# Reading a helical surface: a nanobody against a Sel1 repeat protein

Let us begin with a tyrosine. It sits on a helix in the middle of the target's binding site, a broad aromatic ring with greasy neighbours on one side and charged ones close by. Much of this talk comes back to what a binder can rest against that ring, and what it cannot.

The target is a Sel1 repeat family protein from the fungus Polychytrium aggregatum, possibly one domain of it. The binder is a nanobody, a single antibody domain that makes contact through three loops (CDR1, CDR2 and CDR3) and, here, through part of its framework. No laboratory measurements were used: the structures and the effects on binding are all computational predictions. Both chains are numbered straight through from the first residue shown, not by an antibody scheme.

Target sequence: MAQFHLAECYRNGLGVDQDHAKAVELYRSLADRGIPQAQVALGRCYESGEGVEQDYNTTIEWYSKAADQGSED

Starting binder sequence: DVQLQASGGGSVQAGGSLRLSCVASQNIDSFAAMGWYRQVPGSQRERVALILPYAALYAGSVEGRFTISRDNAKNSIYLQMNNLKPEDSAVYYCRALSLGAYWGQGTQVTVSS

That tyrosine is the target's Y63. Around it lie the target's V40, I60, A66 and A67, which are greasy, and Y56, a second ring. The charges are E47 and D68, both negative, and R44, positive. A loop from Q69 to E72 closes one edge.

In the starting design, the binder's CDR2 lay over E47, Y56, I60 and Y63, its CDR3 covered V40, A66 and A67, and its framework reached S64, D68 and the loop. Each mutant below was compared with the parent sequence, meaning the best design so far.

## 1. F31Q and L99W

The first mutant carried two mutations. F31, in CDR1, lay loosely near the target's R44. L99, in CDR3, only grazed the target's F4, Q37, V40 and A41. One change made a greasy residue polar; the other put in a much bulkier ring.

Predicted affinity decreased sharply, and the parent sequence stayed as it was. The model could no longer place the binder with confidence, so there are no new contacts to read. The likely trouble is lost greasiness at 31, excess bulk at 99, or both; this pair cannot tell us which.

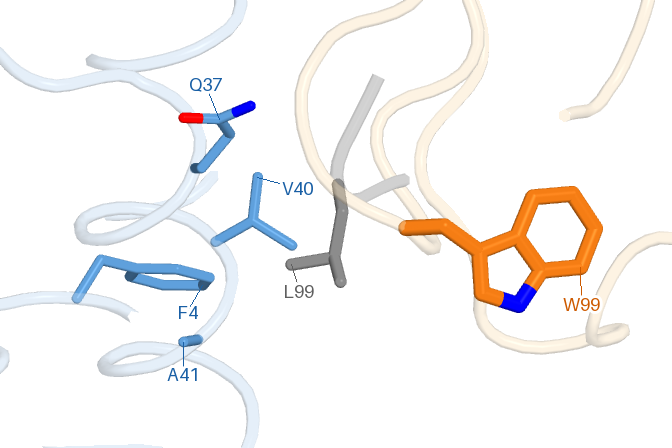
Close-up of L99W, with the old side chain in gray, the new one in orange and the target's F4, Q37, V40 and A41 in blue. Each close-up shows one of several predicted models, with close polar atoms joined by dashes; only those that persist from model to model count as bonds in the text.

## 2. L99G

Here L99 changed alone, to glycine, which has no side chain at all. The leucine's light contacts were those we have just seen, with F4, Q37, V40 and A41 of the target.

The predicted effect was negative, though less severe than before, and the mutation was not kept. G99 lay near the target's Q37 and R44 without gripping either. Elsewhere, the binder's R45 lost its contacts with S71, and L57 came away from I60. A plausible reason is that glycine left the greasy patch around V40 uncovered.

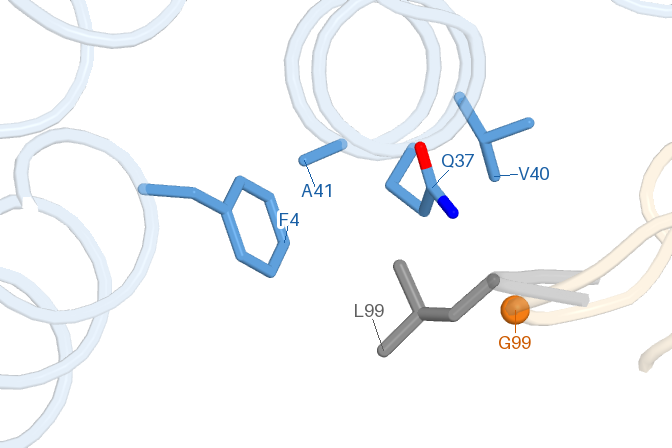
Close-up of L99G beside the target's F4, Q37, V40 and A41.

## 3. P53R and G100T

Two mutations again: P53 in CDR2 and G100 in CDR3. Neither residue had a lasting contact with the target. The first change brought in a long, positive side chain, the second a small polar one.

This mutant ranked higher in predicted affinity, and both mutations passed into the new parent sequence. R53 formed a salt bridge with the target's E47, while T100 still touched nothing. Opposite charges attract, so R53 is the likelier contributor, but the two were not separated here. L52 also gained contact with I60, and L99 now rested firmly against V40.

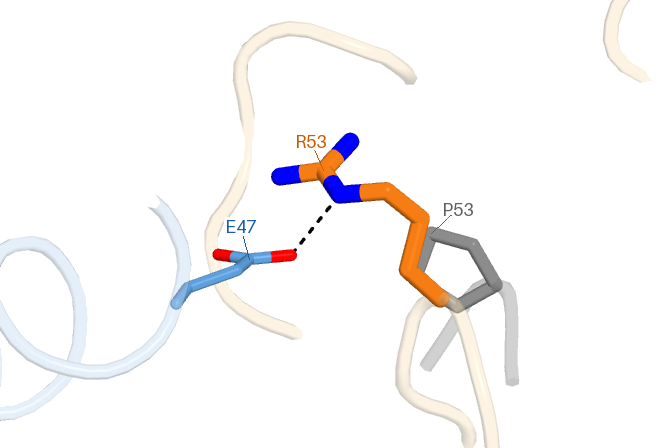
Close-up of P53R beside the target's E47.

## 4. S30R

S30, in CDR1, held the target's R44 with a hydrogen bond from its backbone. The mutation gave it a long, positive side chain.

Predicted affinity was essentially unchanged, and the parent sequence was retained. The backbone hydrogen bond disappeared, and R30 found no partner of its own. That is unsurprising if we recall that R44 is positive too, so a second arginine had little to offer it.

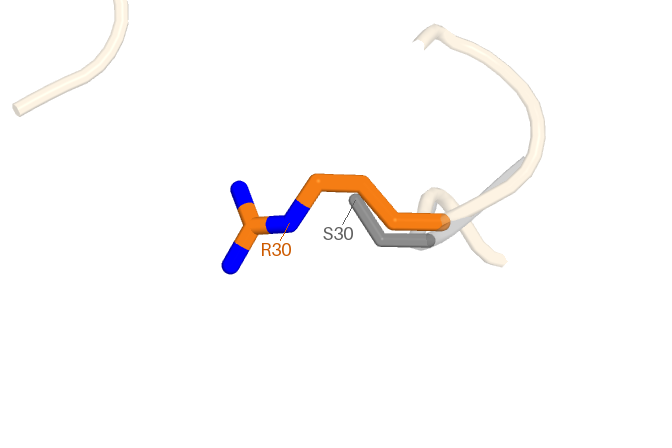
Close-up of S30R, with no target residue close enough to be drawn.

## 5. L57I and L97Y

L57, in CDR2, leaned on the target's I60. L97, in CDR3, nestled against V40, A66 and A67. The first mutation merely reshaped a greasy side chain; the second swapped one for a larger ring with a hydroxyl.

The mutant ranked far lower in predicted affinity, and neither mutation was carried forward. I57 kept I60 and added Y56, but Y97 left its old neighbours for Y63, and the whole binder moved. The side chain of Y37 lost its hydrogen bond to the backbone of A67. The larger ring at 97 may not have fitted the leucine's place, though with two mutations that stays a suspicion.

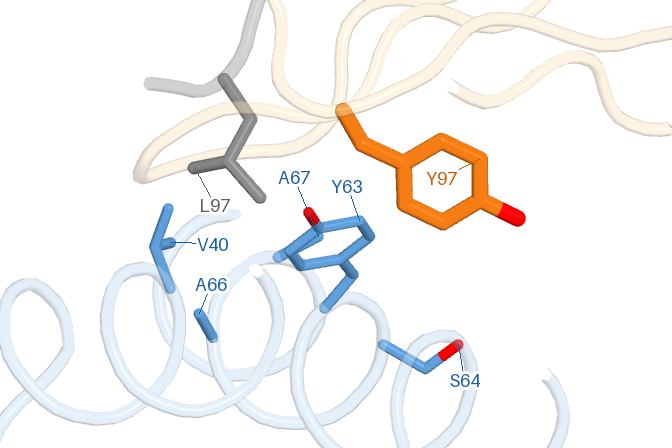
Close-up of L97Y beside the target's V40, Y63, S64, A66 and A67.

## 6. Y54R

Y54, in CDR2, rested against the target's E47 and Y56 in the parent sequence. The mutation exchanged its ring for a long, positive chain.

The predicted effect was positive, and Y54R joined the parent sequence. R54 settled against Y56 and hydrogen-bonded to it as well. Arginine often partners well with tyrosine, because it can lie against the ring and also form hydrogen bonds, which is a reasonable explanation here.

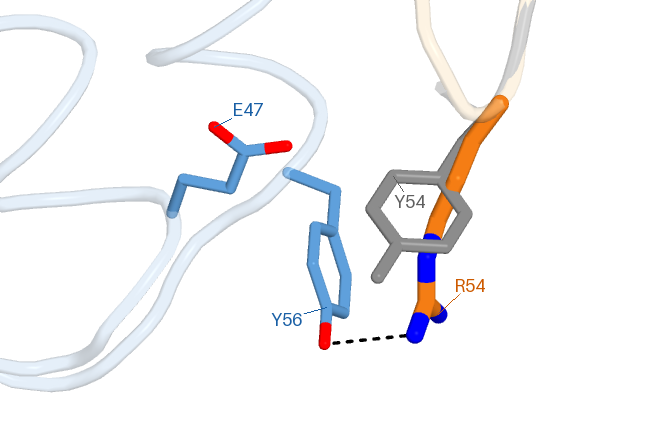
Close-up of Y54R beside the target's E47 and Y56.

## 7. R54S and S98T

The new R54 was itself changed, to a short serine, giving up the contacts with Y56 just described. With it came S98T in CDR3, where the serine lay only lightly against the target's V40.

Predicted affinity fell steeply, and the parent sequence stood. S54 hydrogen-bonded to E47, and T98 came loosely near V40 and A67. But the binder had shifted: R45 lost S71, Y37 lost its bond to A67, and R53 drew close to R44, which carries the same charge. Serine is too short to replace arginine's reach to Y56, a possible cause, but S98T may share the blame.

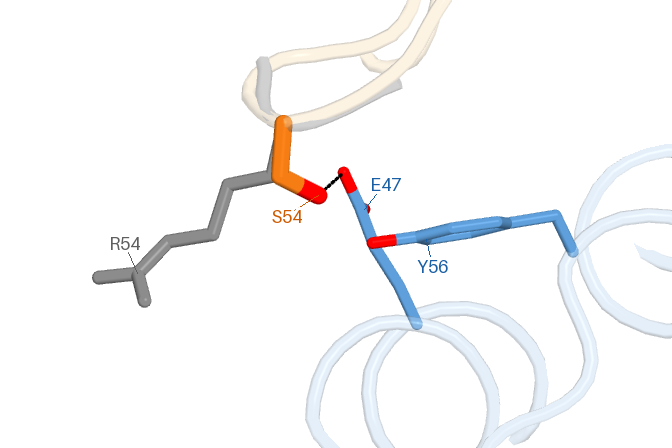
Close-up of R54S beside the target's E47 and Y56, with the old binder laid onto the new pose.

## 8. L97F

Now position 97 alone. The parent's leucine sat against the target's V40, A66 and A67, and the mutation replaced it with a flat, greasy ring.

The mutant ranked far below its parent in predicted affinity and was set aside. F97 turned to Y63 and S64, the binder shifted, and both Y37's bond to A67 and R45's contacts with S71 were lost. Phenylalanine is as greasy as leucine, so size and shape are the likelier problem.

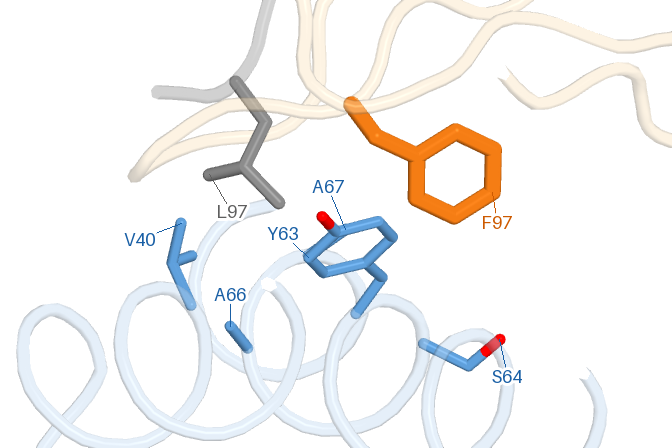
Close-up of L97F beside the target's V40, Y63, S64, A66 and A67.

## 9. L97F and L99V

The same L97F returned, this time with L99V. In the parent sequence L99 was lodged against the target's F4, V40 and A41, and valine is a slightly smaller greasy residue.

The predicted effect was strongly negative, so the parent sequence did not change. F97 met Y63, S64 and A67, while V99 moved to P36 and Q37. The binder shifted much as it had with L97F alone, so valine at 99 did not rescue the phenylalanine. Its own effect cannot be read from this pair.

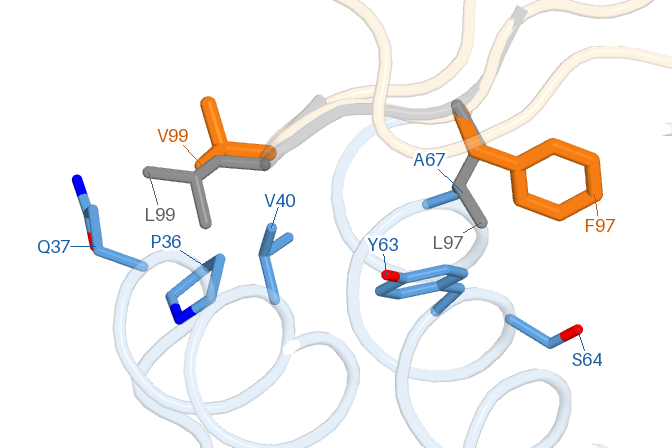
Close-up of L97F and L99V beside the target's P36, Q37, V40, Y63, S64 and A67, with the old binder laid onto the new pose.

## 10. A32L

A32, in CDR1, is a small residue resting directly on the target's Y63. The mutation made it a leucine, offering more greasy surface to a greasy neighbourhood.

Predicted affinity decreased by a wide margin, and alanine stayed in the parent sequence. L32 did touch both Y63 and V40, yet the binder ended up in a different pose. The extra bulk probably did not fit between the binder and the ring.

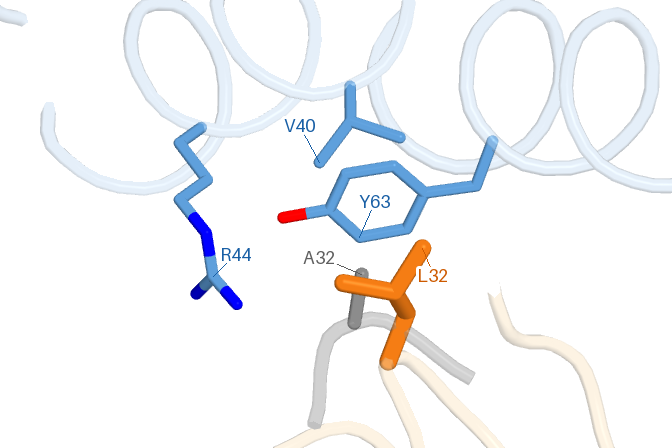
Close-up of A32L beside the target's V40, R44 and Y63.

## 11. L99R

Back to L99 and its neighbours on the target, F4, V40 and A41. This mutation replaced the greasy side chain with a positive one.

The mutant ranked much lower in predicted affinity and was not adopted. The binder took up another pose, with R99 only brushing Y56 and N57. A charge is poorly suited to a greasy patch, which is probably why it did not stay there.

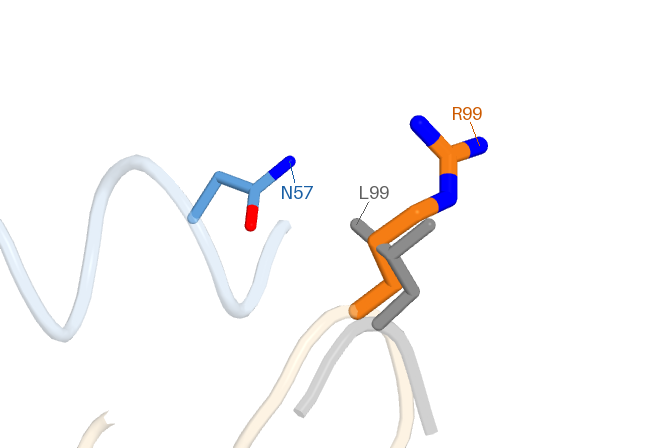
Close-up of L99R beside the target's N57, with the old binder laid onto the new pose.

## 12. A32I

Position 32 again, where the parent's alanine lay on the target's Y63. Isoleucine is as greasy as leucine but branches closer to the backbone.

The predicted effect was once more heavily negative, and the mutation was dropped. This time the model gave no trustworthy placement. Together with A32L, this suggests a spot with little room for anything beyond alanine.

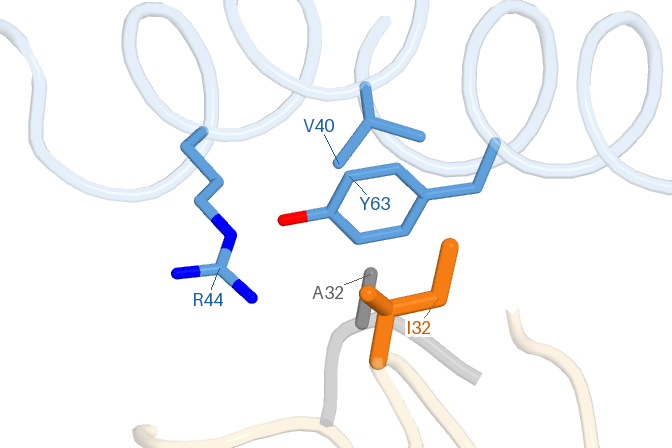
Close-up of A32I beside the target's V40, R44 and Y63.

## 13. R53Y

R53, in CDR2, lay along the target's E47 and formed a salt bridge with it. Tyrosine kept some length and polarity but gave up the charge.

Predicted affinity dropped dramatically, and R53 remained in the parent sequence. The binder could not be positioned reliably, so no new contact can be described. Losing the charge opposite E47 is the simplest explanation.

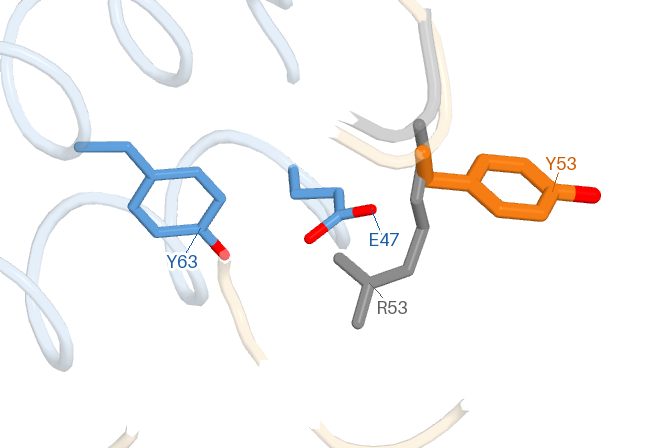
Close-up of R53Y beside the target's E47 and Y63.

## 14. R53F and R95N

R53, with its salt bridge to E47, now became phenylalanine. Alongside it, R95 in CDR3 became asparagine; the arginine's side chain had hydrogen-bonded to the backbone of the target's A67 and Q69.

The double mutant ranked far lower in predicted affinity, leaving the parent sequence in place. Again the predicted position was unreliable. The phenylalanine lacks the charge that E47 favours, and asparagine is shorter than arginine, so either change could have done harm.

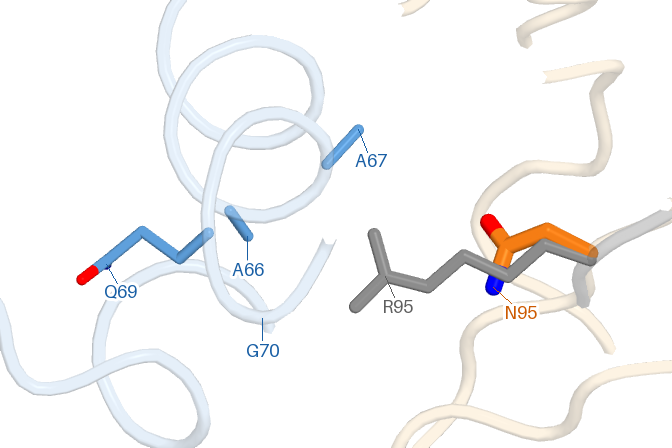
Close-up of R95N beside the target's A66, A67, Q69 and G70, with the mutant laid onto the earlier design's pose.

## 15. S98I

S98, in CDR3, had only a light touch on the target's V40. The mutation put a larger, greasy side chain in its place.

The predicted effect was strongly negative, and serine was kept. I98 touched V40 no more firmly than before. Y37 gained hydrogen bonds to D68, but R45 lost its backbone bond to S71, and R47 lost its bonds to S64. These gains and losses do not clearly explain so large a fall.

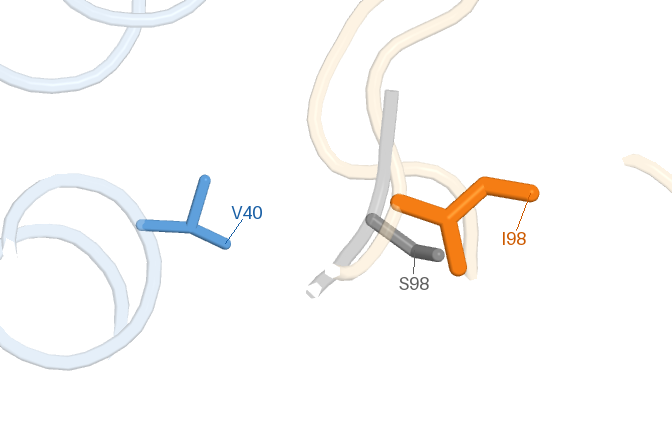
Close-up of S98I beside the target's V40.

## 16. L52Y

L52, in CDR2, lay against the target's I60 and Y63. The mutation enlarged it to a tyrosine, placing a ring near a ring.

Predicted affinity decreased severely, and the parent sequence held. The model offered no dependable pose. Tyrosine's size is the likely obstacle in this close-set part of the interface.

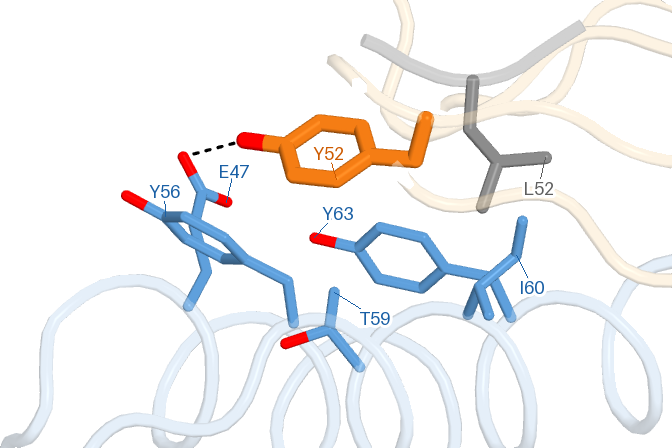
Close-up of L52Y beside the target's E47, Y56, T59, I60 and Y63.

## 17. L50F and L52R

Two CDR2 neighbours changed together. L50 rested on the target's A67, and L52 on I60 and Y63. One became a greasy ring, the other a long positive chain.

This mutant also ranked far lower in predicted affinity, and both leucines stayed. On paper the contacts look generous: F50 reached I60, Y63, S64 and A67, and R52 made a salt bridge with E47. But R52 also sat near the like-charged R44, and R45 lost S71. Both new side chains were larger, which may have disturbed the fit, though their effects cannot be separated.

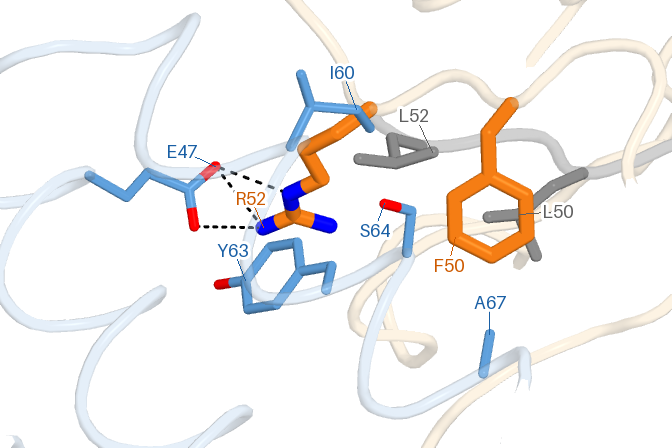
Close-up of L50F and L52R beside the target's E47, I60, Y63, S64 and A67.

## 18. L97Y

We met L97Y earlier with a partner; now it stood alone. The parent's L97 still held V40, A66 and A67 of the target.

Predicted affinity plunged, and leucine was retained. No reliable pose emerged. As with phenylalanine, a ring seems too large for this place, and L97Y needed no partner to do harm.

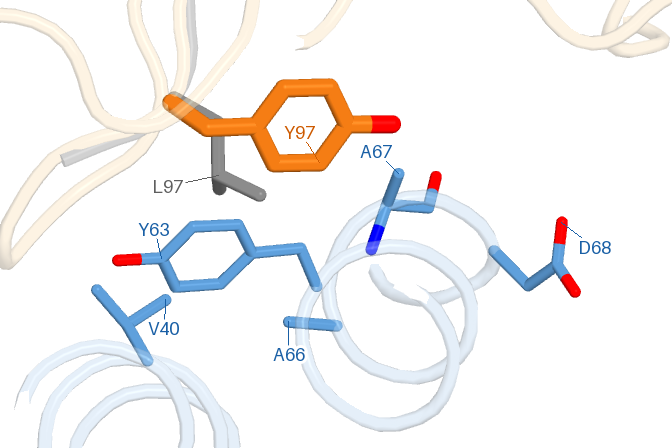
Close-up of L97Y beside the target's V40, Y63, A66, A67 and D68, with the mutant laid onto the earlier design's pose.

## 19. L52A

L52 once more, with its contacts to the target's I60 and Y63. This mutation trimmed the side chain to alanine.

The mutant ranked higher in predicted affinity, and L52A entered the parent sequence. A52 still touched I60 and Y63. A33 gained contact with Y63, Y37 gained contact with A67, and the backbone of S30 bonded to R44. In exchange, R45 lost S71, and R47 lost its bond to the backbone of S64. The smaller side chain may have let its neighbours settle closer.

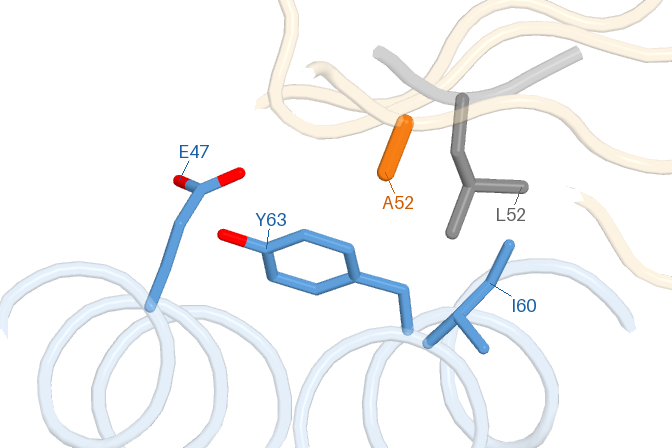
Close-up of L52A beside the target's E47, I60 and Y63.

## The final sequence

The last parent sequence was the best of the run. It carried L52A, P53R, Y54R and G100T, and it ranked far higher than the starting design in predicted affinity, with a confidently predicted interface.

Final binder sequence: DVQLQASGGGSVQAGGSLRLSCVASQNIDSFAAMGWYRQVPGSQRERVALIARRAALYAGSVEGRFTISRDNAKNSIYLQMNNLKPEDSAVYYCRALSLTAYWGQGTQVTVSS

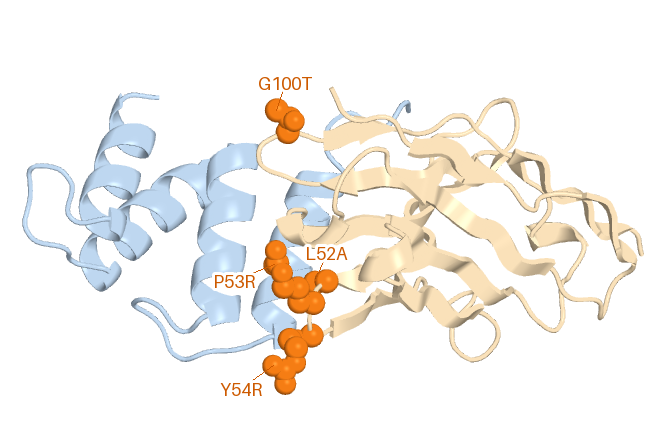
The whole final complex, with the target in pale blue, the binder in pale orange and the side chains that differ from the start as orange spheres.

## What this target wants from a binder

Around the target's Y63, the predictions favored small residues. Alanine at binder position 32 outranked leucine and isoleucine, and alanine at 52 outranked leucine, while tyrosine at 52 fared badly. More greasy surface did not mean a better fit.

Beside V40, A66 and A67, they favored leucine at 97, where phenylalanine and tyrosine each failed alone. Leucine was also preferred at 99: glycine was worse and arginine far worse, while tryptophan and valine were tried only alongside other mutations. Position 98 was best left as serine, since isoleucine did harm and threonine was never tested alone.

Near E47, the predictions favored a positive charge at 53. R53 arrived together with G100T, but replacing it with tyrosine alone was costly. At 54, arginine beside the target's Y56 outranked tyrosine; serine there came only with S98T. R44 is the charge to respect: an arginine at 30 gained nothing from it.

Finally, Y37, R47 and R95 held A67, D68, S64 and Q69 in the final model. Y37 and R47 were never changed, and R95 only alongside R53F, so their importance is inferred from contacts. The predictions, then, favor a binder that is small over the tyrosine, leucine-lined beside the alanines and positive opposite E47. They warn against bulky rings at 52 and 97, and against a charge at 99.